The starting design is a 64-residue helical minibinder, modelled against the strands and neighbouring helices of a bacterial 3-dehydroquinate dehydratase.

Target sequence: MKSNYIIINGPNLNLLGIREPEIYGKEGFNEYFLSLKKKFPEIYLNYYQSNHEGDLIDKLHEIGFRYQGIIINPGAYTHYSYAIADALKAIETPAVEVHISDIDQREEFRKISVTGVNCIHMIKGKGLAGYQEALEFLLKNKP

Starting binder sequence: MLSDEEVKELFLNFYNEEEYEEYKELGGPEAFREFMEERGYKPGSLTDQQRYFKDFFEYARRRQ

Folding the sequences together gives this model.
Amino acid sequence: MKSNYIIINGPNLNLLGIREPEIYGKEGFNEYFLSLKKKFPEIYLNYYQSNHEGDLIDKLHEIGFRYQGIIINPGAYTHYSYAIADALKAIETPAVEVHISDIDQREEFRKISVTGVNCIHMIKGKGLAGYQEALEFLLKNKP
Amino acid sequence: MLSDEEVKELFLNFYNEEEYEEYKELGGPEAFREFMEERGYKPGSLTDQQRYFKDFFEYARRRQ
């Protein structure tokens, strides 16, 4: 039985590949995700995105006792959501937190990750490649 | 119009093979395509596709 991994993207991350292609590459997230699935055919890799905190929490509860790894980019909730942080603490599935870039450019509070406290690792500033790096970390640190 | 294989490939972006068995019991790719056509849904981003399958499950389960 193949192991299950999931990418969970928070607010506004559904717009990746639409804006600022020089930062995120010319390839949209859809093409990147499909290429990532092809690179790791030995696993199941799923995708989930929501702008809503409750949806993200519900998804974590849904998969958090039966999946082998989570790759999560909580967007702005990274800095605010003790509720998502608590969800990550409550589940058994390990999570790696990913940030594409530039979350530290605007406000001092963006240097702090509330949600990352309950992740096993954090990757930031690597663009879309951060998602592959996170998956590779999970595969090396298989629970 | 997406083939049954193409619909399954999209489905597996968001769910696993075990969940596909429930999906087939709810009418599978054919029921999903009819659902999308009825609502004017078109394939789009991963987030759009995610929403279409979620909406389909909610719709199909209520009619059981």

Binder residues 12 to 15, at the end of helix 1 and in the following loop, form backbone hydrogen bonds with target strand residues N46 and Y47. Binder N13 also reaches target F33 and K37, while binder E19 forms a salt bridge with target R66. From helix 4, binder L46 sits among target F29, N30, F33 and Y47, and binder T47 and Q50 hydrogen-bond to target Q49. All structures and binding effects are computed rather than measured, and may be mistaken. Every replacement is made in the binder, and each mutant is compared with the template, the best design up to that point.

The first mutant combines E17P with D55E, and the modelled interaction gets stronger. In helix 2, the glutamate at position 17 only grazes target Y44, whereas proline rests against it, plausibly because its nonpolar ring suits an aromatic surface. Position 55 has no lasting target contact in either form, and binder T47 loses its hydrogen bond to target Q49. Both replacements enter the template, their separate effects unresolved.

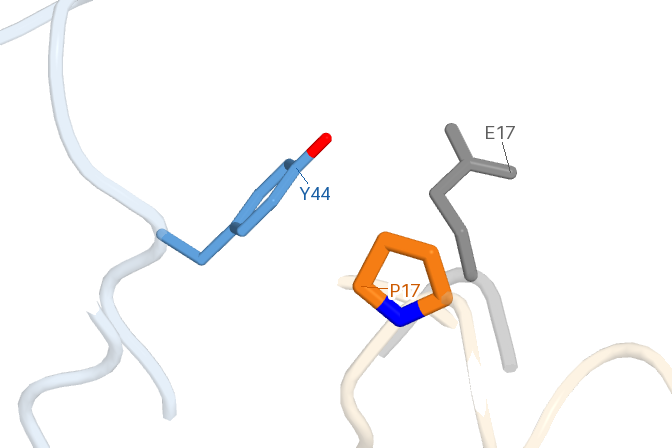
E17P is shown beside target Y44, with the old side chain in gray, the new one in orange and the target in blue. Dashes in these pictures mark polar contacts in a single prediction; a bond that most other predictions lack is treated as absent in the text.

F14Q with T47Q is predicted to be strongly deleterious. Binder F14 lies against target Y47, but glutamine only brushes that residue and N46, and the backbone bond from binder L12 to target N46 disappears. Binder Q47 stays against target N14 and adds a hydrogen bond to target Y47, while binder E18 gains a salt bridge with target R66. These polar gains apparently cannot make up for the lost aromatic and backbone contacts, and the template stays.

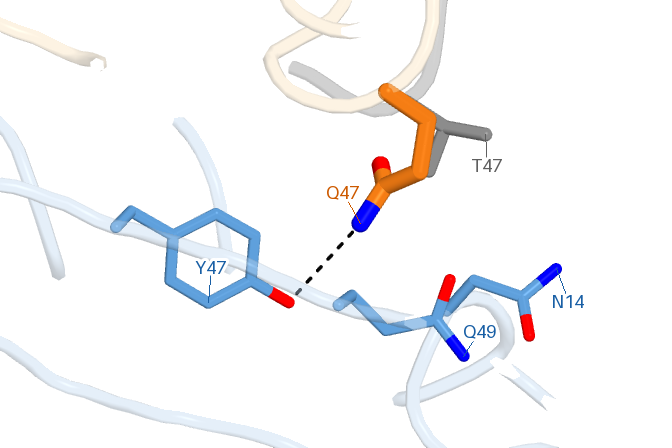
T47Q is shown with target N14, Y47 and Q49.

N16L together with P17E leaves the modelled interaction about the same. Binder loop residue N16 skims target N4, N46, R66 and Y67, and leucine makes firmer contact with N4 and Y67. Glutamate at position 17 gives up most of the contact with target Y44, while binder E18 pairs with target R66. A gain at position 16 may be cancelling a loss at 17. Neither replacement is kept.

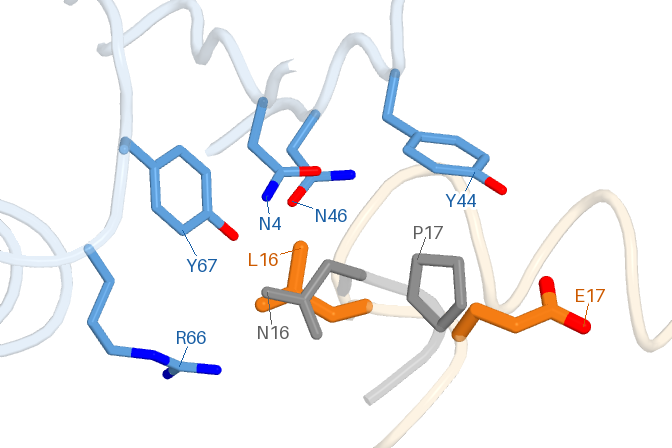
N16L and P17E appear with target N4, Y44, N46, R66 and Y67.

The mutant carrying N16L and Y59W is expected to be a stronger binder. Leucine again settles against target N4 and Y67, this time with binder P17 retained. Binder T47 regains its bond to target Q49, and binder E19 is no longer near the like charge of target E62. Position 59 makes no stable target contact, so closer loop packing is the simpler explanation, although the tryptophan could act indirectly. This mutant becomes the template.

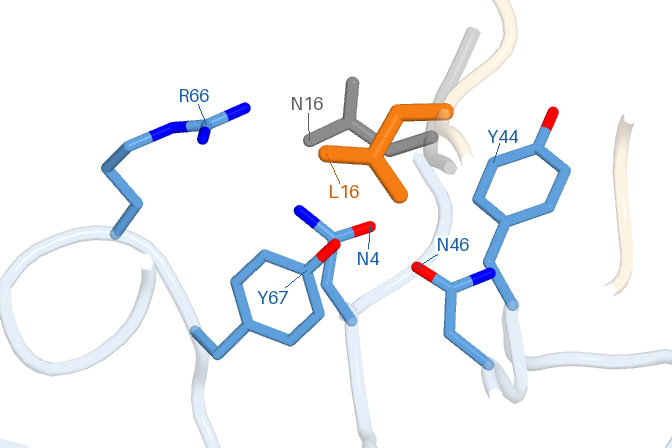
N16L is shown among target N4, Y44, N46, R66 and Y67.

With N13M and P17E, the modelled interaction gets much weaker. Methionine keeps the backbone pairing with target Y47, adds a backbone bond to N46 and lies along F33, L34 and K37, but lacks asparagine's hydrogen bond to K37. Binder E17 exchanges proline's packing for a hydrogen bond to target Y44, and binder Y15 loses its backbone bond to target N46. The added nonpolar contact seems not to offset these losses, and the pair is dropped.

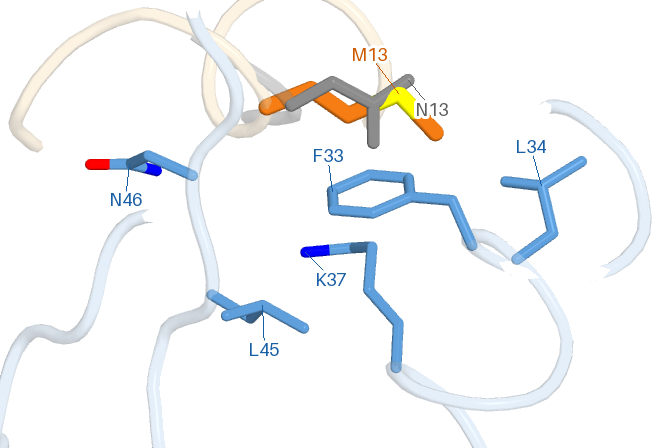
N13M is shown with target F33, L34, K37, L45 and N46.

Combining L16S with L46Y is predicted to be highly deleterious. The mutant cannot be placed reliably on the target, so its contacts are unknown. In the template, which is retained, L16 meets target N4 and Y67, and L46 fits among target F29, N30, F33 and Y47. Tyrosine may be too large for that aromatic cluster, and serine offers less nonpolar surface to the loop's partners.

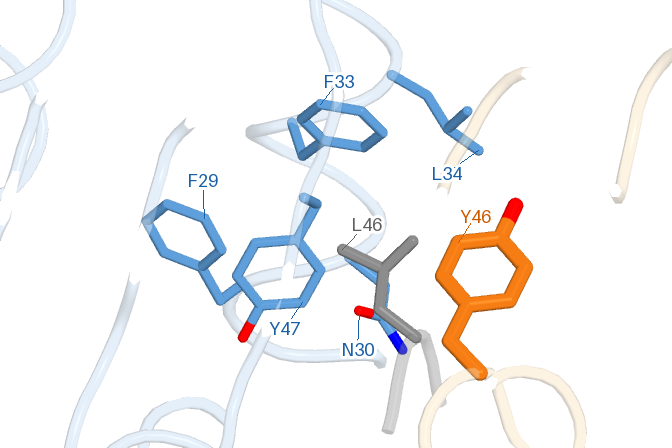
L46Y is shown with target F29, N30, F33, L34 and Y47.

L16P paired with Y23F is predicted to be beneficial. Proline keeps leucine's contact with target Y67 but not with N4, and position 23 has no persistent target contact before or after. Binder T47 loses its bond to target Q49, and binder E19 again lies near target E62. The contacts do not explain the gain, though consecutive prolines might stiffen the entry to helix 2 in a useful shape. Both replacements are carried forward.

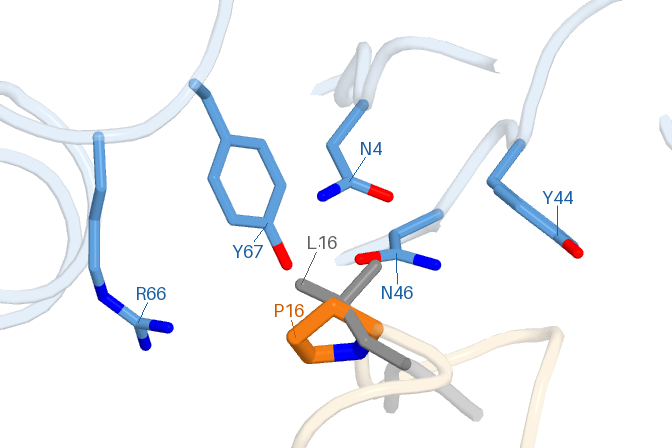
L16P appears with target N4, Y44, N46, R66 and Y67.

P17M and L46D give a mutant expected to bind far more weakly. Its position on the target is too uncertain to assign contacts. The replacements remove the proline beside target Y44 and the leucine among target F29, N30, F33 and Y47. Burying a charged aspartate in that largely aromatic patch is probably costly, though the methionine may share the blame. The template is unchanged.

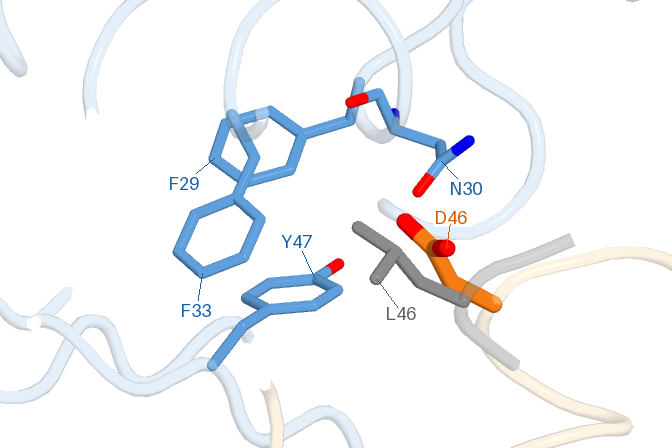
L46D is shown with target F29, N30, F33 and Y47.

When F14N accompanies E18N, the modelled interaction weakens sharply. Asparagine at position 14 bonds to the backbone of target Y47 in place of the phenyl ring's packing. At position 18, glutamate's hydrogen bond to target N4 is lost with nothing in return, although binder T47 recovers its bond to target Q49. As with F14Q, a polar side chain appears to be a poor substitute for the ring, and the mutant is set aside.

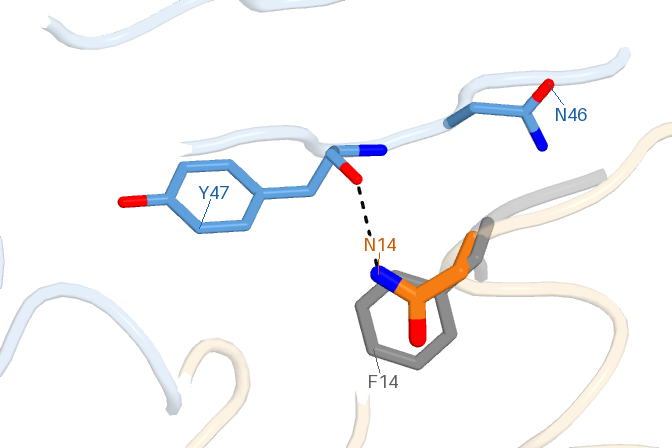
F14N is shown beside target N46 and Y47.

The E19K and Q50M mutant is expected to be a weaker binder. Lysine removes the like-charge pairing with target E62, but also the salt bridge with target R66, and finds no steady partner. Methionine lies against target Y48 and Q49 but cannot reproduce glutamine's hydrogen bond to the Q49 backbone. Either lost polar interaction could account for the result, and neither replacement is adopted.

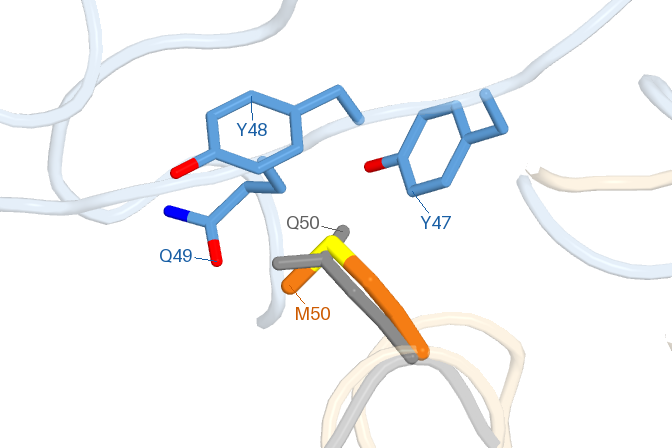
Q50M is shown with target Y47, Y48 and Q49.

F14M plus Q50D is predicted to be severely deleterious. Although nonpolar, methionine makes only glancing contact with target N46 and Y47, which suggests that the ring's shape matters at position 14. Aspartate remains against target Y48 but loses the bond to the Q49 backbone, perhaps because it is shorter than glutamine and has no side-chain hydrogen-bond donor. The template keeps F14 and Q50.

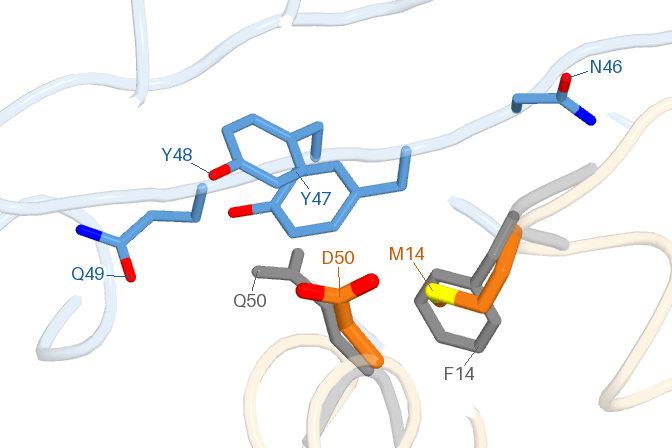
Q50D and F14M appear with target N46, Y47, Y48 and Q49.

Introducing N13Y and L46I makes the modelled interaction far weaker. Tyrosine spreads over target N30, F33, L34 and Y47 and hydrogen-bonds to N30 instead of K37, which now bonds to the backbone of binder L12. Isoleucine retains only target Y47 of leucine's partners and loses the backbone bond to N30. Its branching near the backbone may fit poorly, or the tyrosine may crowd it out of their shared site. The pair is discarded.

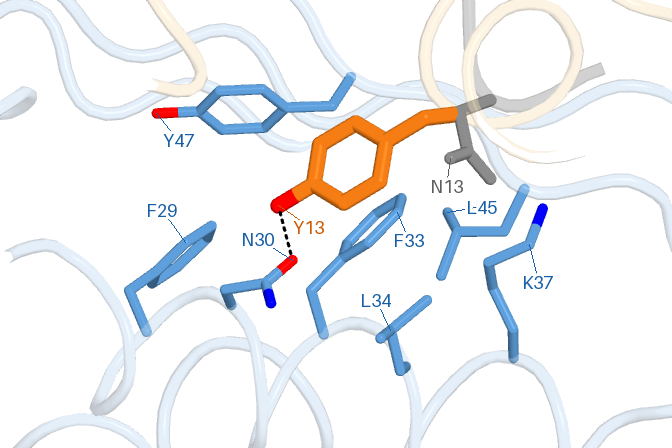
N13Y is shown among target F29, N30, F33, L34, K37 and Y47.

A mutant with N13W and T47L is expected to be a much weaker binder. Tryptophan covers target N30, F33, L34 and Y47 without bonding to K37, and the side chain at binder position 47 shifts from target N14 to Q49. Binder L46, though unaltered, loses its contacts with target F33 and Y47 and its backbone bond to N30. This is consistent with a bulky residue 13 competing with L46 for space, and the template stands.

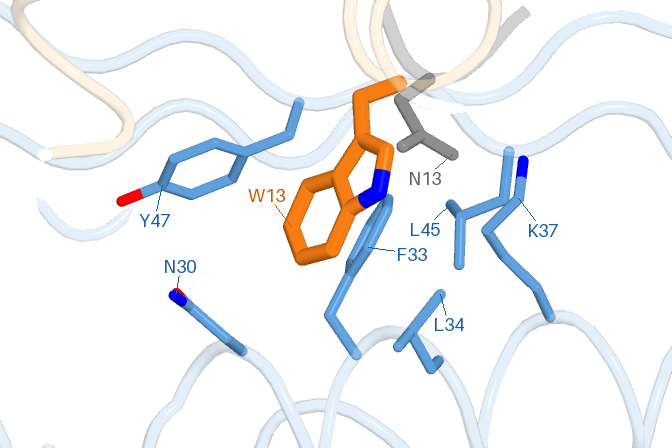
N13W is shown among target N30, F33, L34, K37 and Y47.

Y15N with P17Y is predicted to be deleterious. The backbone bond from position 15 to target N46 survives, and tyrosine at 17 still lies against target Y44. Binder N13 even gains packing with target K37, and binder E19 moves away from target E62. The contacts offer no clear cause, so the cost may lie in local shape or rigidity. Neither replacement is retained.

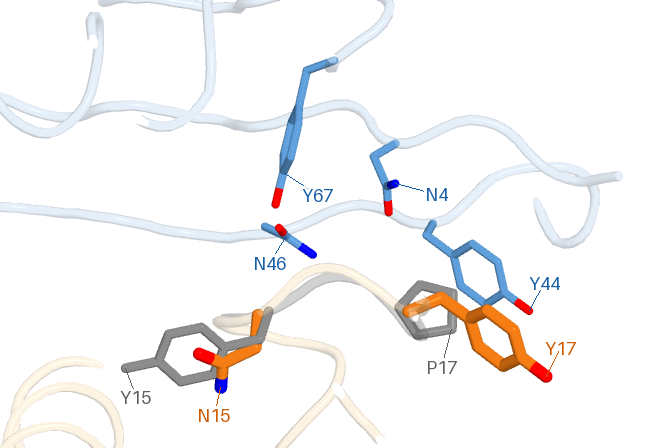
P17Y and Y15N appear with target N4, Y44, N46 and Y67.

After P17E and E37R, the modelled interaction gets weaker. Glutamate both contacts and hydrogen-bonds to target Y44, yet binder Y15 loses its backbone bond to target N46. Binder position 37, in helix 3, has no stable target contact with either side chain. Proline may therefore matter for holding the adjacent loop in place as well as for meeting Y44, and it stays in the unaltered template.

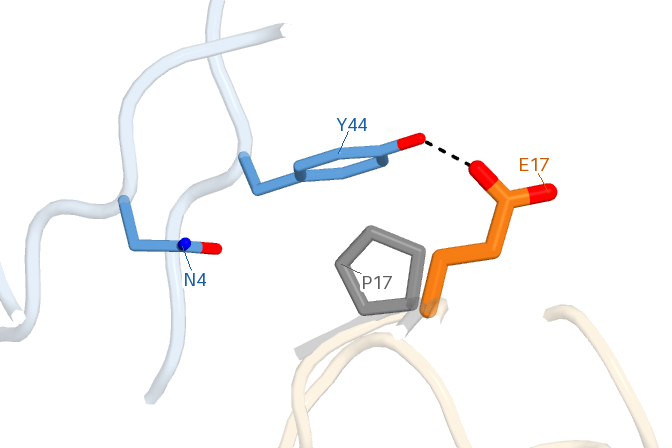
P17E is shown beside target N4 and Y44.

L12A combined with N13D is expected to weaken binding. Alanine preserves the backbone bond to target N46. Aspartate keeps the contacts with target F33 and Y47 and turns the hydrogen bond with K37 into a salt bridge, so no lost contact explains the result. Partly burying a charge may cost more than the bridge returns, or alanine may support the binder's fold less well. The pair is not carried forward.

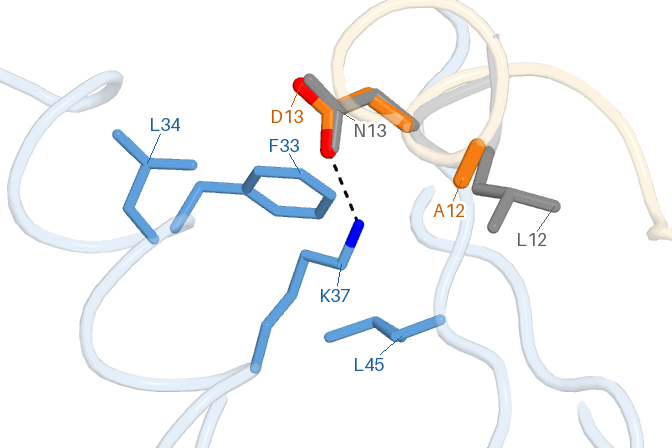
N13D and L12A appear with target F33, L34, K37 and L45.

For L12I with P17V, the predicted effect is deleterious. Isoleucine maintains the backbone bond to target N46, and valine sits against target Y44. Binder E19 moves clear of target E62, but binder Y15 again loses its bond to target N46. Nonpolar contact at position 17 may be insufficient without proline's backbone constraint, although the effect of L12I cannot be separated. The template is kept.

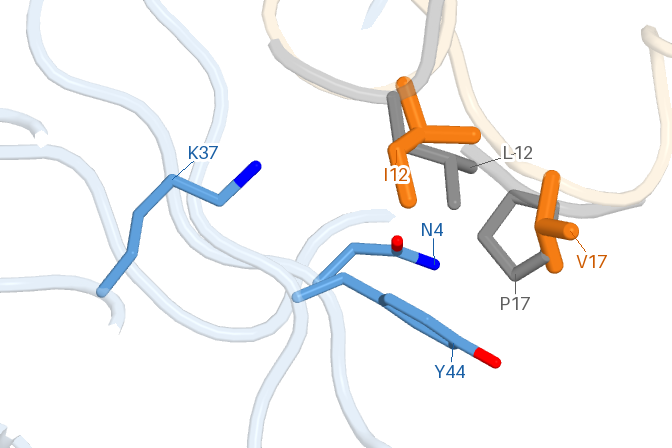
L12I and P17V appear with target N4, K37 and Y44.

The best design overall is the template established by L16P and Y23F. It differs from the start by N16P, E17P, Y23F, D55E and Y59W, has a confidently modelled interface, and is predicted to be a far stronger binder.

Final binder sequence: MLSDEEVKELFLNFYPPEEYEEFKELGGPEAFREFMEERGYKPGSLTDQQRYFKEFFEWARRRQ

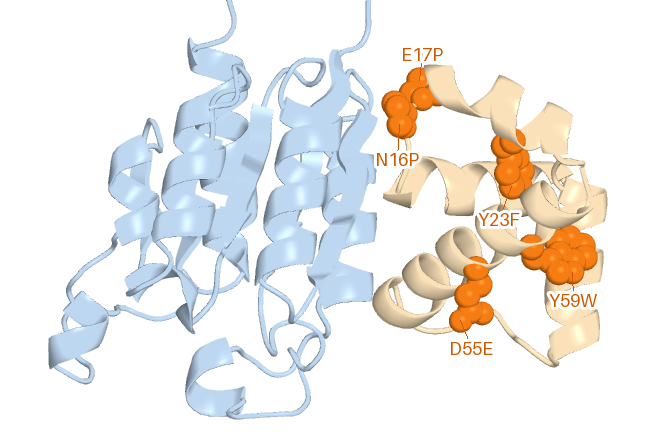
The final complex is shown with the target in pale blue, the binder in pale orange and the side chains that differ from the start as orange spheres.

Because replacements come in pairs, the preferences of single positions are inferences. The predictions favor a binder whose residues 12 to 15 hold their backbone against target N46 and Y47, with a small neutral amide at 13 for target K37 and a phenyl ring at 14 for target Y47. They favor prolines at 16 and 17, beside target Y67 and Y44, and leucine at 46 in the cluster of target F29, F33 and Y47. Around these, the preferred binder keeps E18 for target N4, E19 for target R66, T47 for target N14 and Q50 for the backbone of target Q49. Binder positions 23, 55 and 59 have no evident direct role. The predictions disfavor bulk or negative charge at 13, loss of the ring at 14 or the proline at 17, and tyrosine, aspartate or isoleucine at 46, even where the mutant gains other contacts.